Biochemist: The target is an endonuclease from Coriobacteriia, possibly a single domain of it, and the binder is a nanobody.

Target sequence: MEKTYSIGGLAAQAYLRDAGHPQASAAGYECPEGRADIVCVDADSTTLVFVTAKRARKGSELEPSYSQKRLSRIAMCYLVEHPGVESLSCDVLCALIGSGGTVTVSCVKGAYVWKHEE

Starting design: QWQLVESGGGLVQAGGSLRLSCTASGRISRLPLIGWYRQTAGNEREWVAYIDVGSNTAYADSVKGRFTISRDNAKNTVYLQMNSLKPEDTAVYYCAAHKIVRLGANTRLVIDSWGQGTPVTVSS

Co-folded model of the target and the binder:
Amino acid sequence: MEKTYSIGGLAAQAYLRDAGHPQASAAGYECPEGRADIVCVDADSTTLVFVTAKRARKGSELEPSYSQKRLSRIAMCYLVEHPGVESLSCDVLCALIGSGGTVTVSCVKGAYVWKHEE
Amino acid sequence: QWQLVESGGGLVQAGGSLRLSCTASGRISRLPLIGWYRQTAGNEREWVAYIDVGSNTAYADSVKGRFTISRDNAKNTVYLQMNSLKPEDTAVYYCAAHKIVRLGANTRLVIDSWGQGTPVTVSS
């Protein structure tokens, strides 16, 4: 399904595709607690991806910022709606958009993780 | 490495439309990202629109709602449909192909190739 993204969102999709995530969703996930920009589903494992992007300025560095508590609230909303999920990760992608068409992406994998215990 | 040829530029009245084409020497399905940039005299090239292998798009705020990027893999061509043109859209328009470069923990999307450019003039 075709979707219009911010430049940071499109760069994140390219990054995830290169990193081997098999089934990134263009639609993302939205709930009363907030929004995940991309959802990657692989069997009973789900990754919620949160993207921050900014334009580079001289001396700018990529510095991811997130609240694990807020990520967990969004994750719990998702898990209630998708009871077949056995494991979930919230990953944070930070995109720095430079002049000349360069985009640098770094990822905090597992900024929040959840696994169903039996 | 990739060769890109733009076409479709020209002179148009404000409020008019143009469609730019960018034809690639190889299969565009192998490029992670293809985009359009524009440049006015004395300024840096600025990003206009991107399209990825899944036809997902992104636009600069200044062109949202007026420009549409699309692709035709069979023709190895990416298009930029420009509607409701304004004099400030006057620029040389460049097609660019990106590649992915891994640098340790970071991944970079960098431009691998530029086209030669196609000039667009929007008269008031």

How does the starting design sit?

Structural biologist: All structures and binding effects here are predictions, not measurements, and may be mistaken. Numbering is sequential along each chain, with no antibody scheme.

CDR2 runs along the target's N-terminus, where binder Thr57 pairs its backbone with target Lys3 and Tyr5. CDR3 lies against a target strand, with binder Thr107 and Leu109 bonding to the backbone of Val105 and Val103. Both loops also meet a target helix bearing Leu10, Ala14, Arg17 and Asp18.

Biochemist: The first trial changes the binder's CDR1 with Leu33Val. What happens?

Structural biologist: It is expected to hurt, so the starting design remains the current lead. Leu33 rests against target Leu10, while the variant cannot be placed reliably. Valine is shorter and may fail to reach that hydrophobic partner.

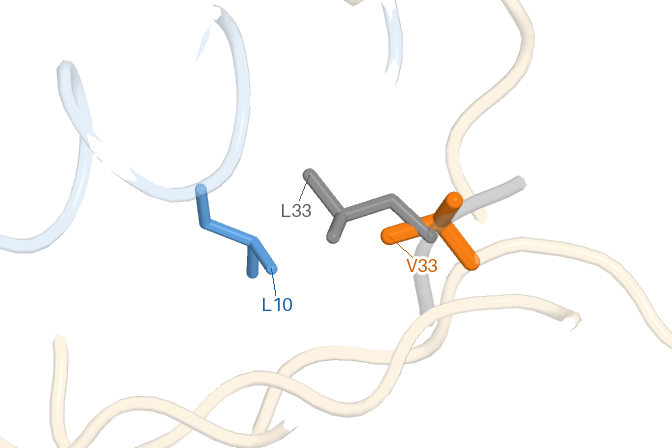
Leu33Val is shown by target Leu10, with the old side chain gray, the new one orange and the target blue. Throughout, dashed lines are the polar contacts of just the one model drawn; the discussion ignores those that don't recur across predictions.

Biochemist: What about Asn106Ile, in CDR3?

Structural biologist: By the model, that design is more likely to bind, and it becomes the current lead. Both side chains lie against target Thr104. Isoleucine plausibly suits the threonine's methyl group better, and costs less to shield from water than an amide.

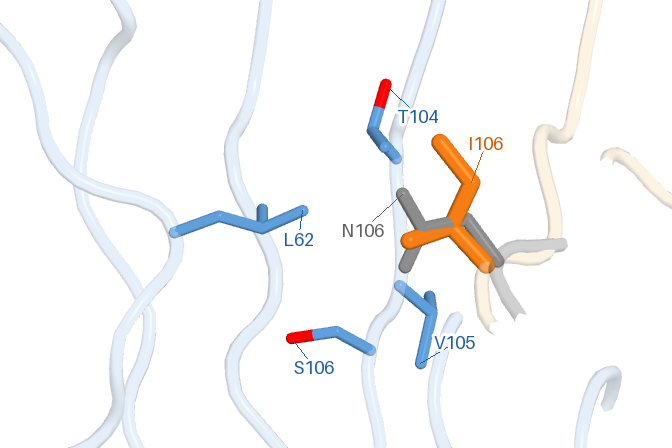
Asn106Ile is shown with target Leu62, Thr104, Val105 and Ser106.

Biochemist: With Ile106 in place, what does Asn56Tyr do in CDR2?

Structural biologist: It makes predicted binding less likely and is dropped. Asn56 hydrogen-bonds to the backbone of target Lys3 and touches Tyr5. Tyrosine trades these for target Ala26, and binder Tyr59 loses target Thr4. The ring may be too large to sit along the N-terminal segment.

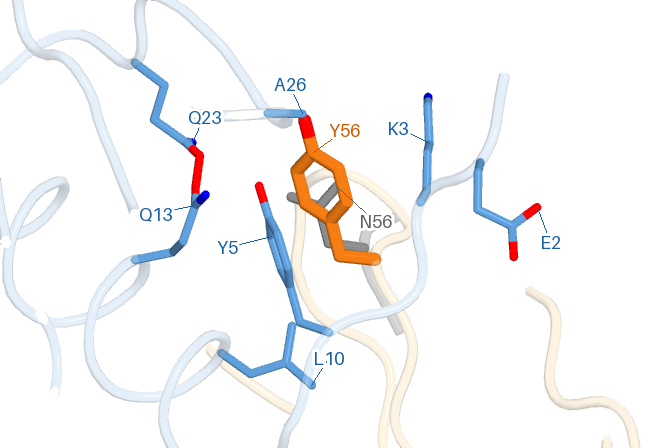
Asn56Tyr appears among target residues including Lys3, Tyr5 and Ala26.

Biochemist: And His98Gln, in CDR3?

Structural biologist: That is also expected to hurt, so histidine stays. Either residue hydrogen-bonds to the backbone of target Gly101. Nearby, binder Ile111 loses contact with Gly101, while binder Tyr37 gains packing and a hydrogen bond at target Gly100. This exchange doesn't clearly explain the decline.

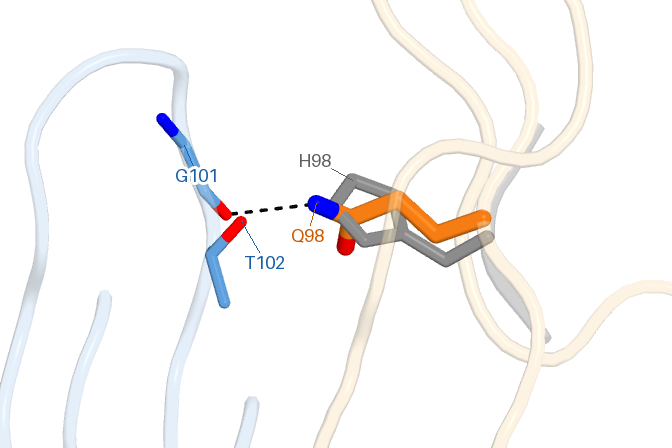
His98Gln is shown beside target Gly101 and Thr102.

Biochemist: How does Arg108Phe/Leu109Tyr fare, further along that loop?

Structural biologist: It is far less likely to bind, by the model, and neither change is kept. In the current lead, Arg108 lies on target Thr104, and Leu109 fits among target Ala11, Ala14 and Val103. The variant has no dependable placement. Tyrosine may overfill that space between helix and strand, but either change could be responsible.

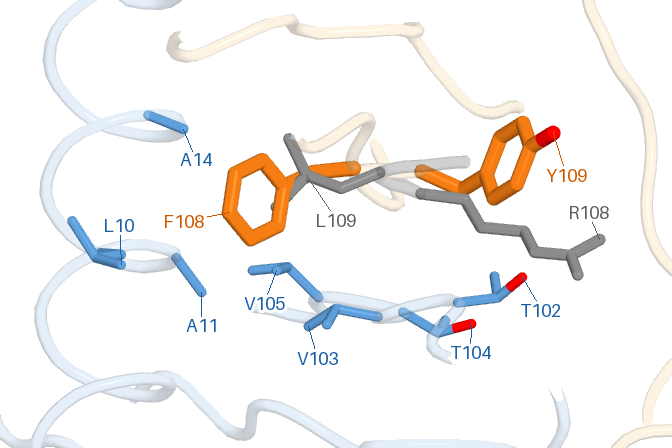
Arg108Phe/Leu109Tyr is shown with target residues including Ala11, Ala14, Val103 and Thr104.

Biochemist: Thr57Ser/Ile106Pro alters both CDR2 and CDR3. What follows?

Structural biologist: The pair is expected to hurt, and the current lead stands. Ser57 only grazes the target, losing threonine's backbone pairing with Lys3 and Tyr5 and its hydrogen bond to Thr4. Binder Asn56 loses its bond to Lys3 too. Pro106 adds contact with target Leu62 and Ser106, but binder Leu109 leaves Ala14. A loosened CDR2 is a plausible cause, though the changes aren't separated.

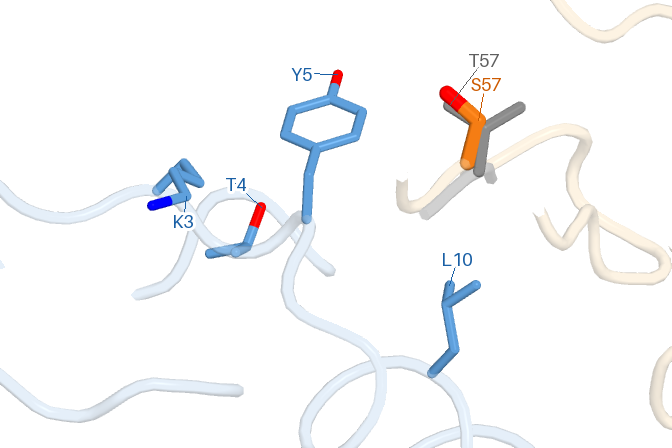
Thr57Ser is shown with target Lys3, Thr4, Tyr5 and Leu10.

Biochemist: What does Val53Trp do in CDR2?

Structural biologist: Binding becomes much less likely in the model, so valine stays. Val53 sits against target Arg17, and with tryptophan no convincing complex emerges. There may simply be no room for an indole beside the helix.

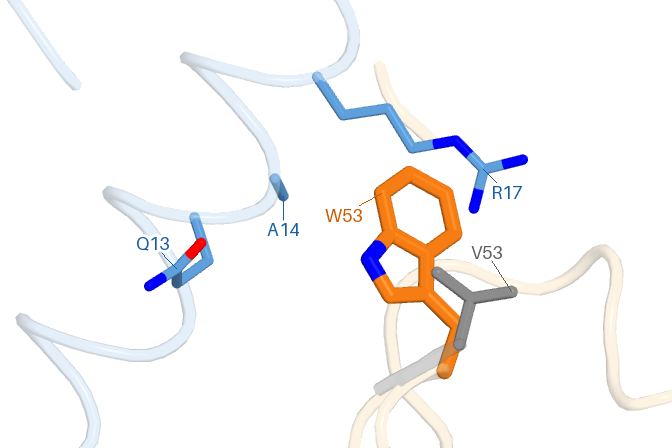
Val53Trp is shown near target Gln13, Ala14 and Arg17.

Biochemist: And Thr107Leu, in CDR3?

Structural biologist: This is expected to help, and it joins Ile106 in the current lead. Leucine preserves the backbone pairing with target Val105 and the contact with Tyr15, and also reaches Asp18. Binder Ala58 picks up target Ser6, and binder Arg108 shifts its packing from Thr104 to Thr102. The longer, nonpolar side chain probably covers the helix more fully.

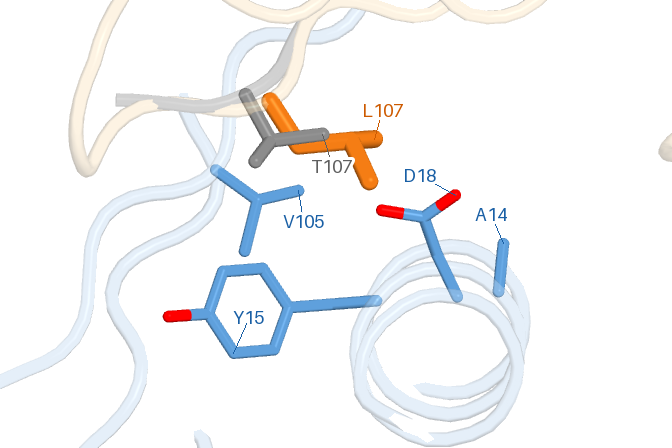
Thr107Leu is shown with target Ala14, Tyr15, Asp18 and Val105.

Biochemist: Next door, what about Arg108Val?

Structural biologist: Predicted binding is about unchanged, so the current lead keeps arginine. Arg108 lies on target Thr102 and hydrogen-bonds to Thr104, whereas valine only brushes that strand. Binder Asn56 also loses its bond to target Lys3. Either those contacts matter little, or valine's preference for an extended backbone compensates.

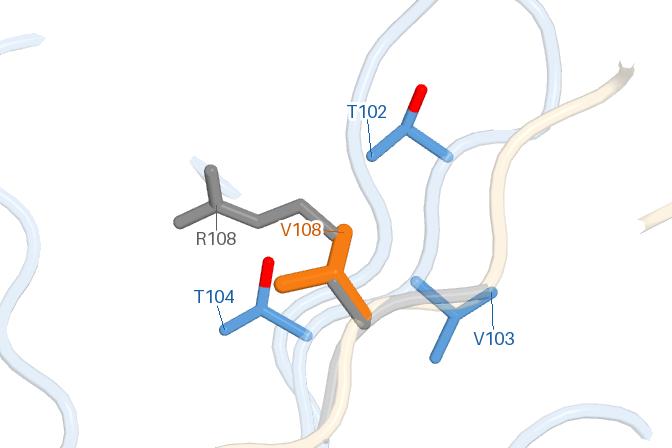
Arg108Val is shown against target Thr102, Val103 and Thr104.

Biochemist: What comes of Leu107Trp?

Structural biologist: It is expected neither to help nor to hurt, and leucine stays. Tryptophan retains leucine's contacts, adds packing on target Ala14 and Val105, and hydrogen-bonds to Asp18. However, binder Leu109 loses Ala14 and binder Ala58 loses Ser6. The ring may partly be taking over surface that its neighbour already covers.

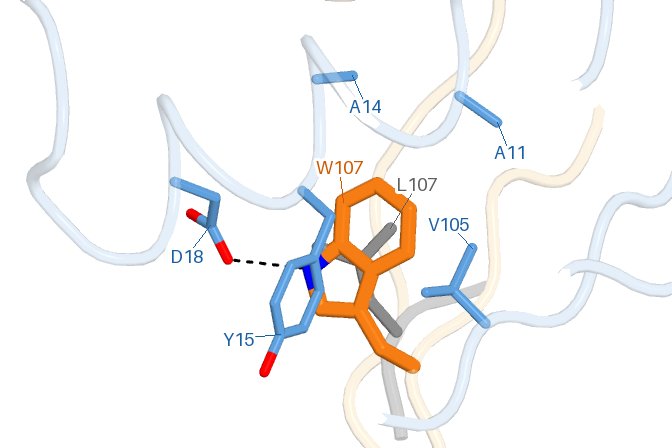
Leu107Trp is shown with target Ala11, Ala14, Tyr15, Asp18 and Val105.

Biochemist: How about Tyr59Phe/Arg108Val, in CDR2 and CDR3?

Structural biologist: Together they make binding more likely, by the model, and both enter the current lead. Tyr59 rests on target Thr4, while phenylalanine, lacking the hydroxyl, only skims Thr4 and Tyr5. Val108 again gives up arginine's hold on the strand. Binder Tyr50 gains contact with target Leu10, and Asn56 loses its bond to Lys3. Since Arg108Val alone is neutral, Phe59 seems to make the difference, at least alongside valine. The contacts leave the reason unclear.

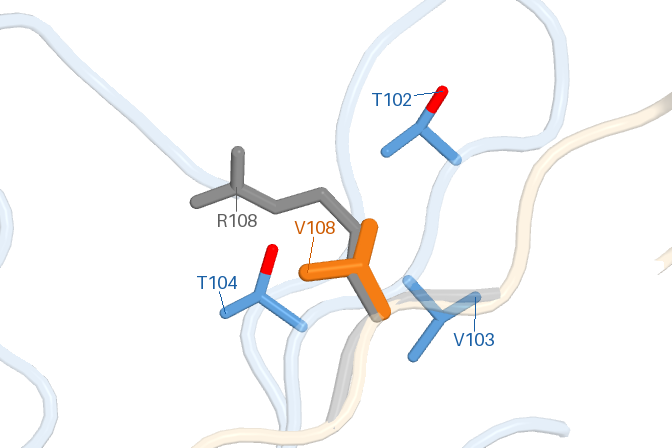
The Arg108Val change of the pair is shown with target Thr102, Val103 and Thr104.

Biochemist: From there, what does Val108Glu do?

Structural biologist: It is expected to hurt badly, so valine remains. Glutamate actually makes closer contact with target Thr104 than valine does. Binder Tyr37 and Val110 gain contacts on the same strand, while Ala58 loses target Ser6, which hardly explains so large a drop. As arginine and valine are both tolerated, the negative charge may be the trouble.

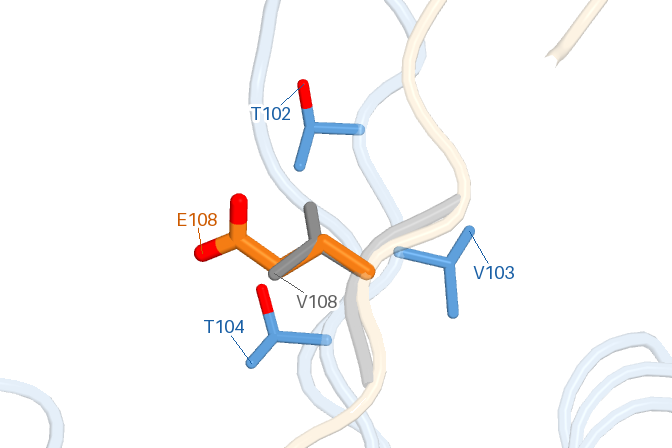
Val108Glu is shown beside target Thr102, Val103 and Thr104.

Biochemist: And Leu109Ala?

Structural biologist: The model makes this design far less likely to bind, and it is set aside. Leu109 bridges Ala11 and Ala14 on the target helix and Val103 on the strand. With alanine, the binder finds no reliable position. A methyl group presumably leaves that hydrophobic space unfilled.

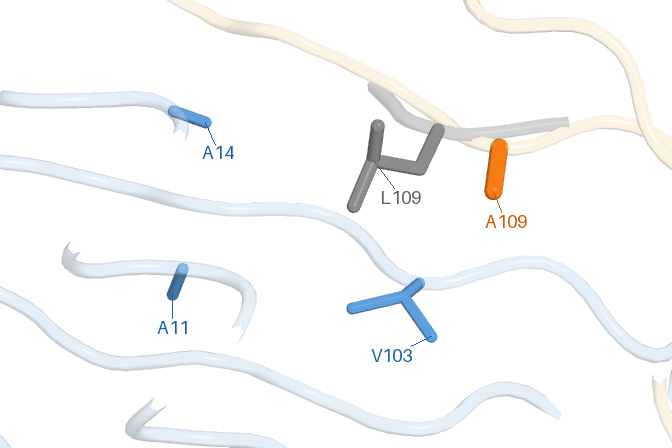
Leu109Ala is shown with target Ala11, Ala14 and Val103.

Biochemist: What happens with Thr57His/Ile111Ser?

Structural biologist: They are expected to hurt greatly, and neither is carried forward. In the current lead, Thr57 holds target Lys3 through Tyr5, and Ile111 in CDR3 covers target Gly101. The variant's placement is too uncertain to read contacts from. Histidine could disturb the backbone pairing, serine could remove hydrophobic cover, or both.

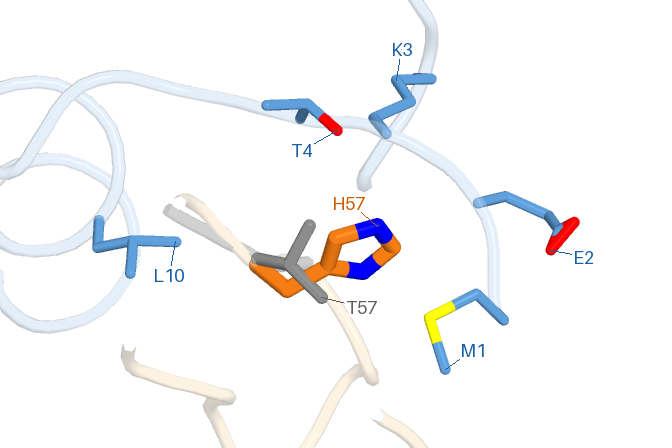
Thr57His, laid onto the earlier design's pose, is shown with target Met1 through Thr4 and Leu10.

Biochemist: What about Asp52Asn/Val110Leu, again in CDR2 and CDR3?

Structural biologist: By the model, it is about as likely to bind as the current lead, which stays. Asp52's salt bridge to target Arg17 gives way to a hydrogen bond from the neutral asparagine to Gln13. Leu110 settles on target Thr102, which valine scarcely reaches. Binder Asn56 also bonds to Gln13, but Thr57 loses its bonds to target Lys3 and Thr4, and Tyr50 leaves Leu10. Gains and losses may roughly cancel.

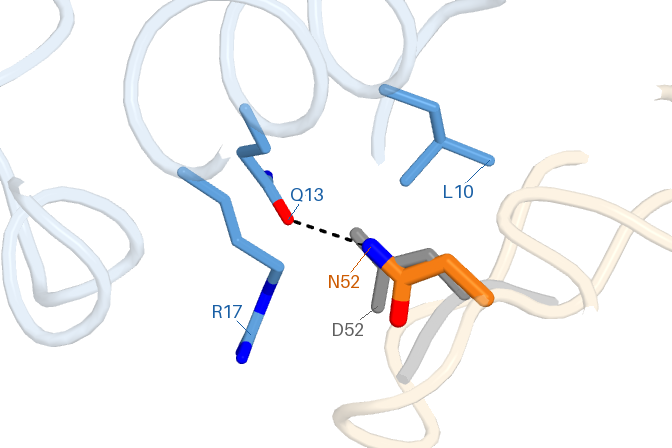
Asp52Asn is shown with target Leu10, Gln13 and Arg17.

Biochemist: And Val53Arg/Leu107Val?

Structural biologist: Modelled binding is much less likely, so the current lead is retained. Val53 touches target Arg17 and Leu107 covers Tyr15 and Asp18, but the variant yields no trustworthy complex. Arginine would bring bulk and positive charge beside Arg17, and valine would shorten the reach toward Asp18. Either might contribute.

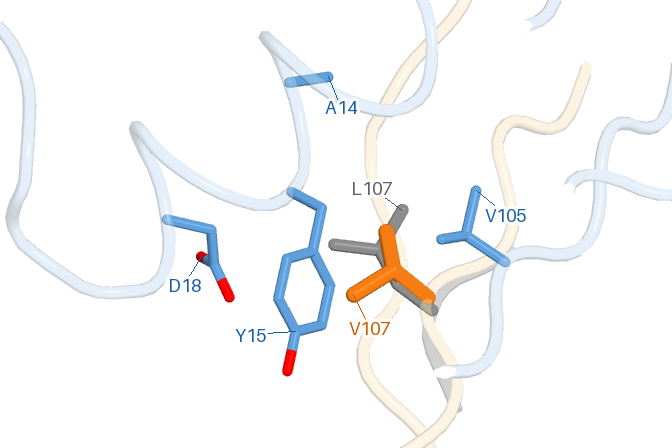
Leu107Val is shown with target Ala14, Tyr15, Asp18 and Val105.

Biochemist: Which design ranks highest overall?

Structural biologist: The one carrying Tyr59Phe/Asn106Ile/Thr107Leu/Arg108Val. By the model, it is far more likely to bind than the start, and its interface is predicted with moderate confidence.

Final design: QWQLVESGGGLVQAGGSLRLSCTASGRISRLPLIGWYRQTAGNEREWVAYIDVGSNTAFADSVKGRFTISRDNAKNTVYLQMNSLKPEDTAVYYCAAHKIVRLGAILVLVIDSWGQGTPVTVSS

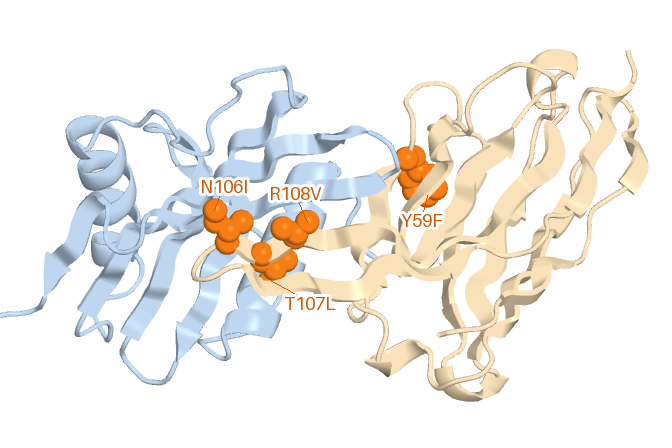
The whole final complex is shown with the target pale blue, the binder pale orange and the side chains that differ from the start as orange spheres.

Biochemist: So what does this target want from a binder?

Structural biologist: The predictions favor backbone pairing on either side of the target helix, through binder Thr57 at the target's N-terminus and binder Leu107 and Leu109 at its strand. They also favor nonpolar side chains in CDR3: isoleucine at 106, leucine or tryptophan at 107 over target Tyr15, and leucine at 109 between helix and strand. Elsewhere in the binder they prefer Leu33 against target Leu10, a compact Val53 against target Arg17, Asn56 and His98 over the alternatives tried, and Phe59 alongside Val108.

They argue against alanine at 109, glutamate at 108 and large rings at 53 or 56. Replacing Thr57 or enlarging Leu109 also looks risky, though that evidence comes only from paired changes.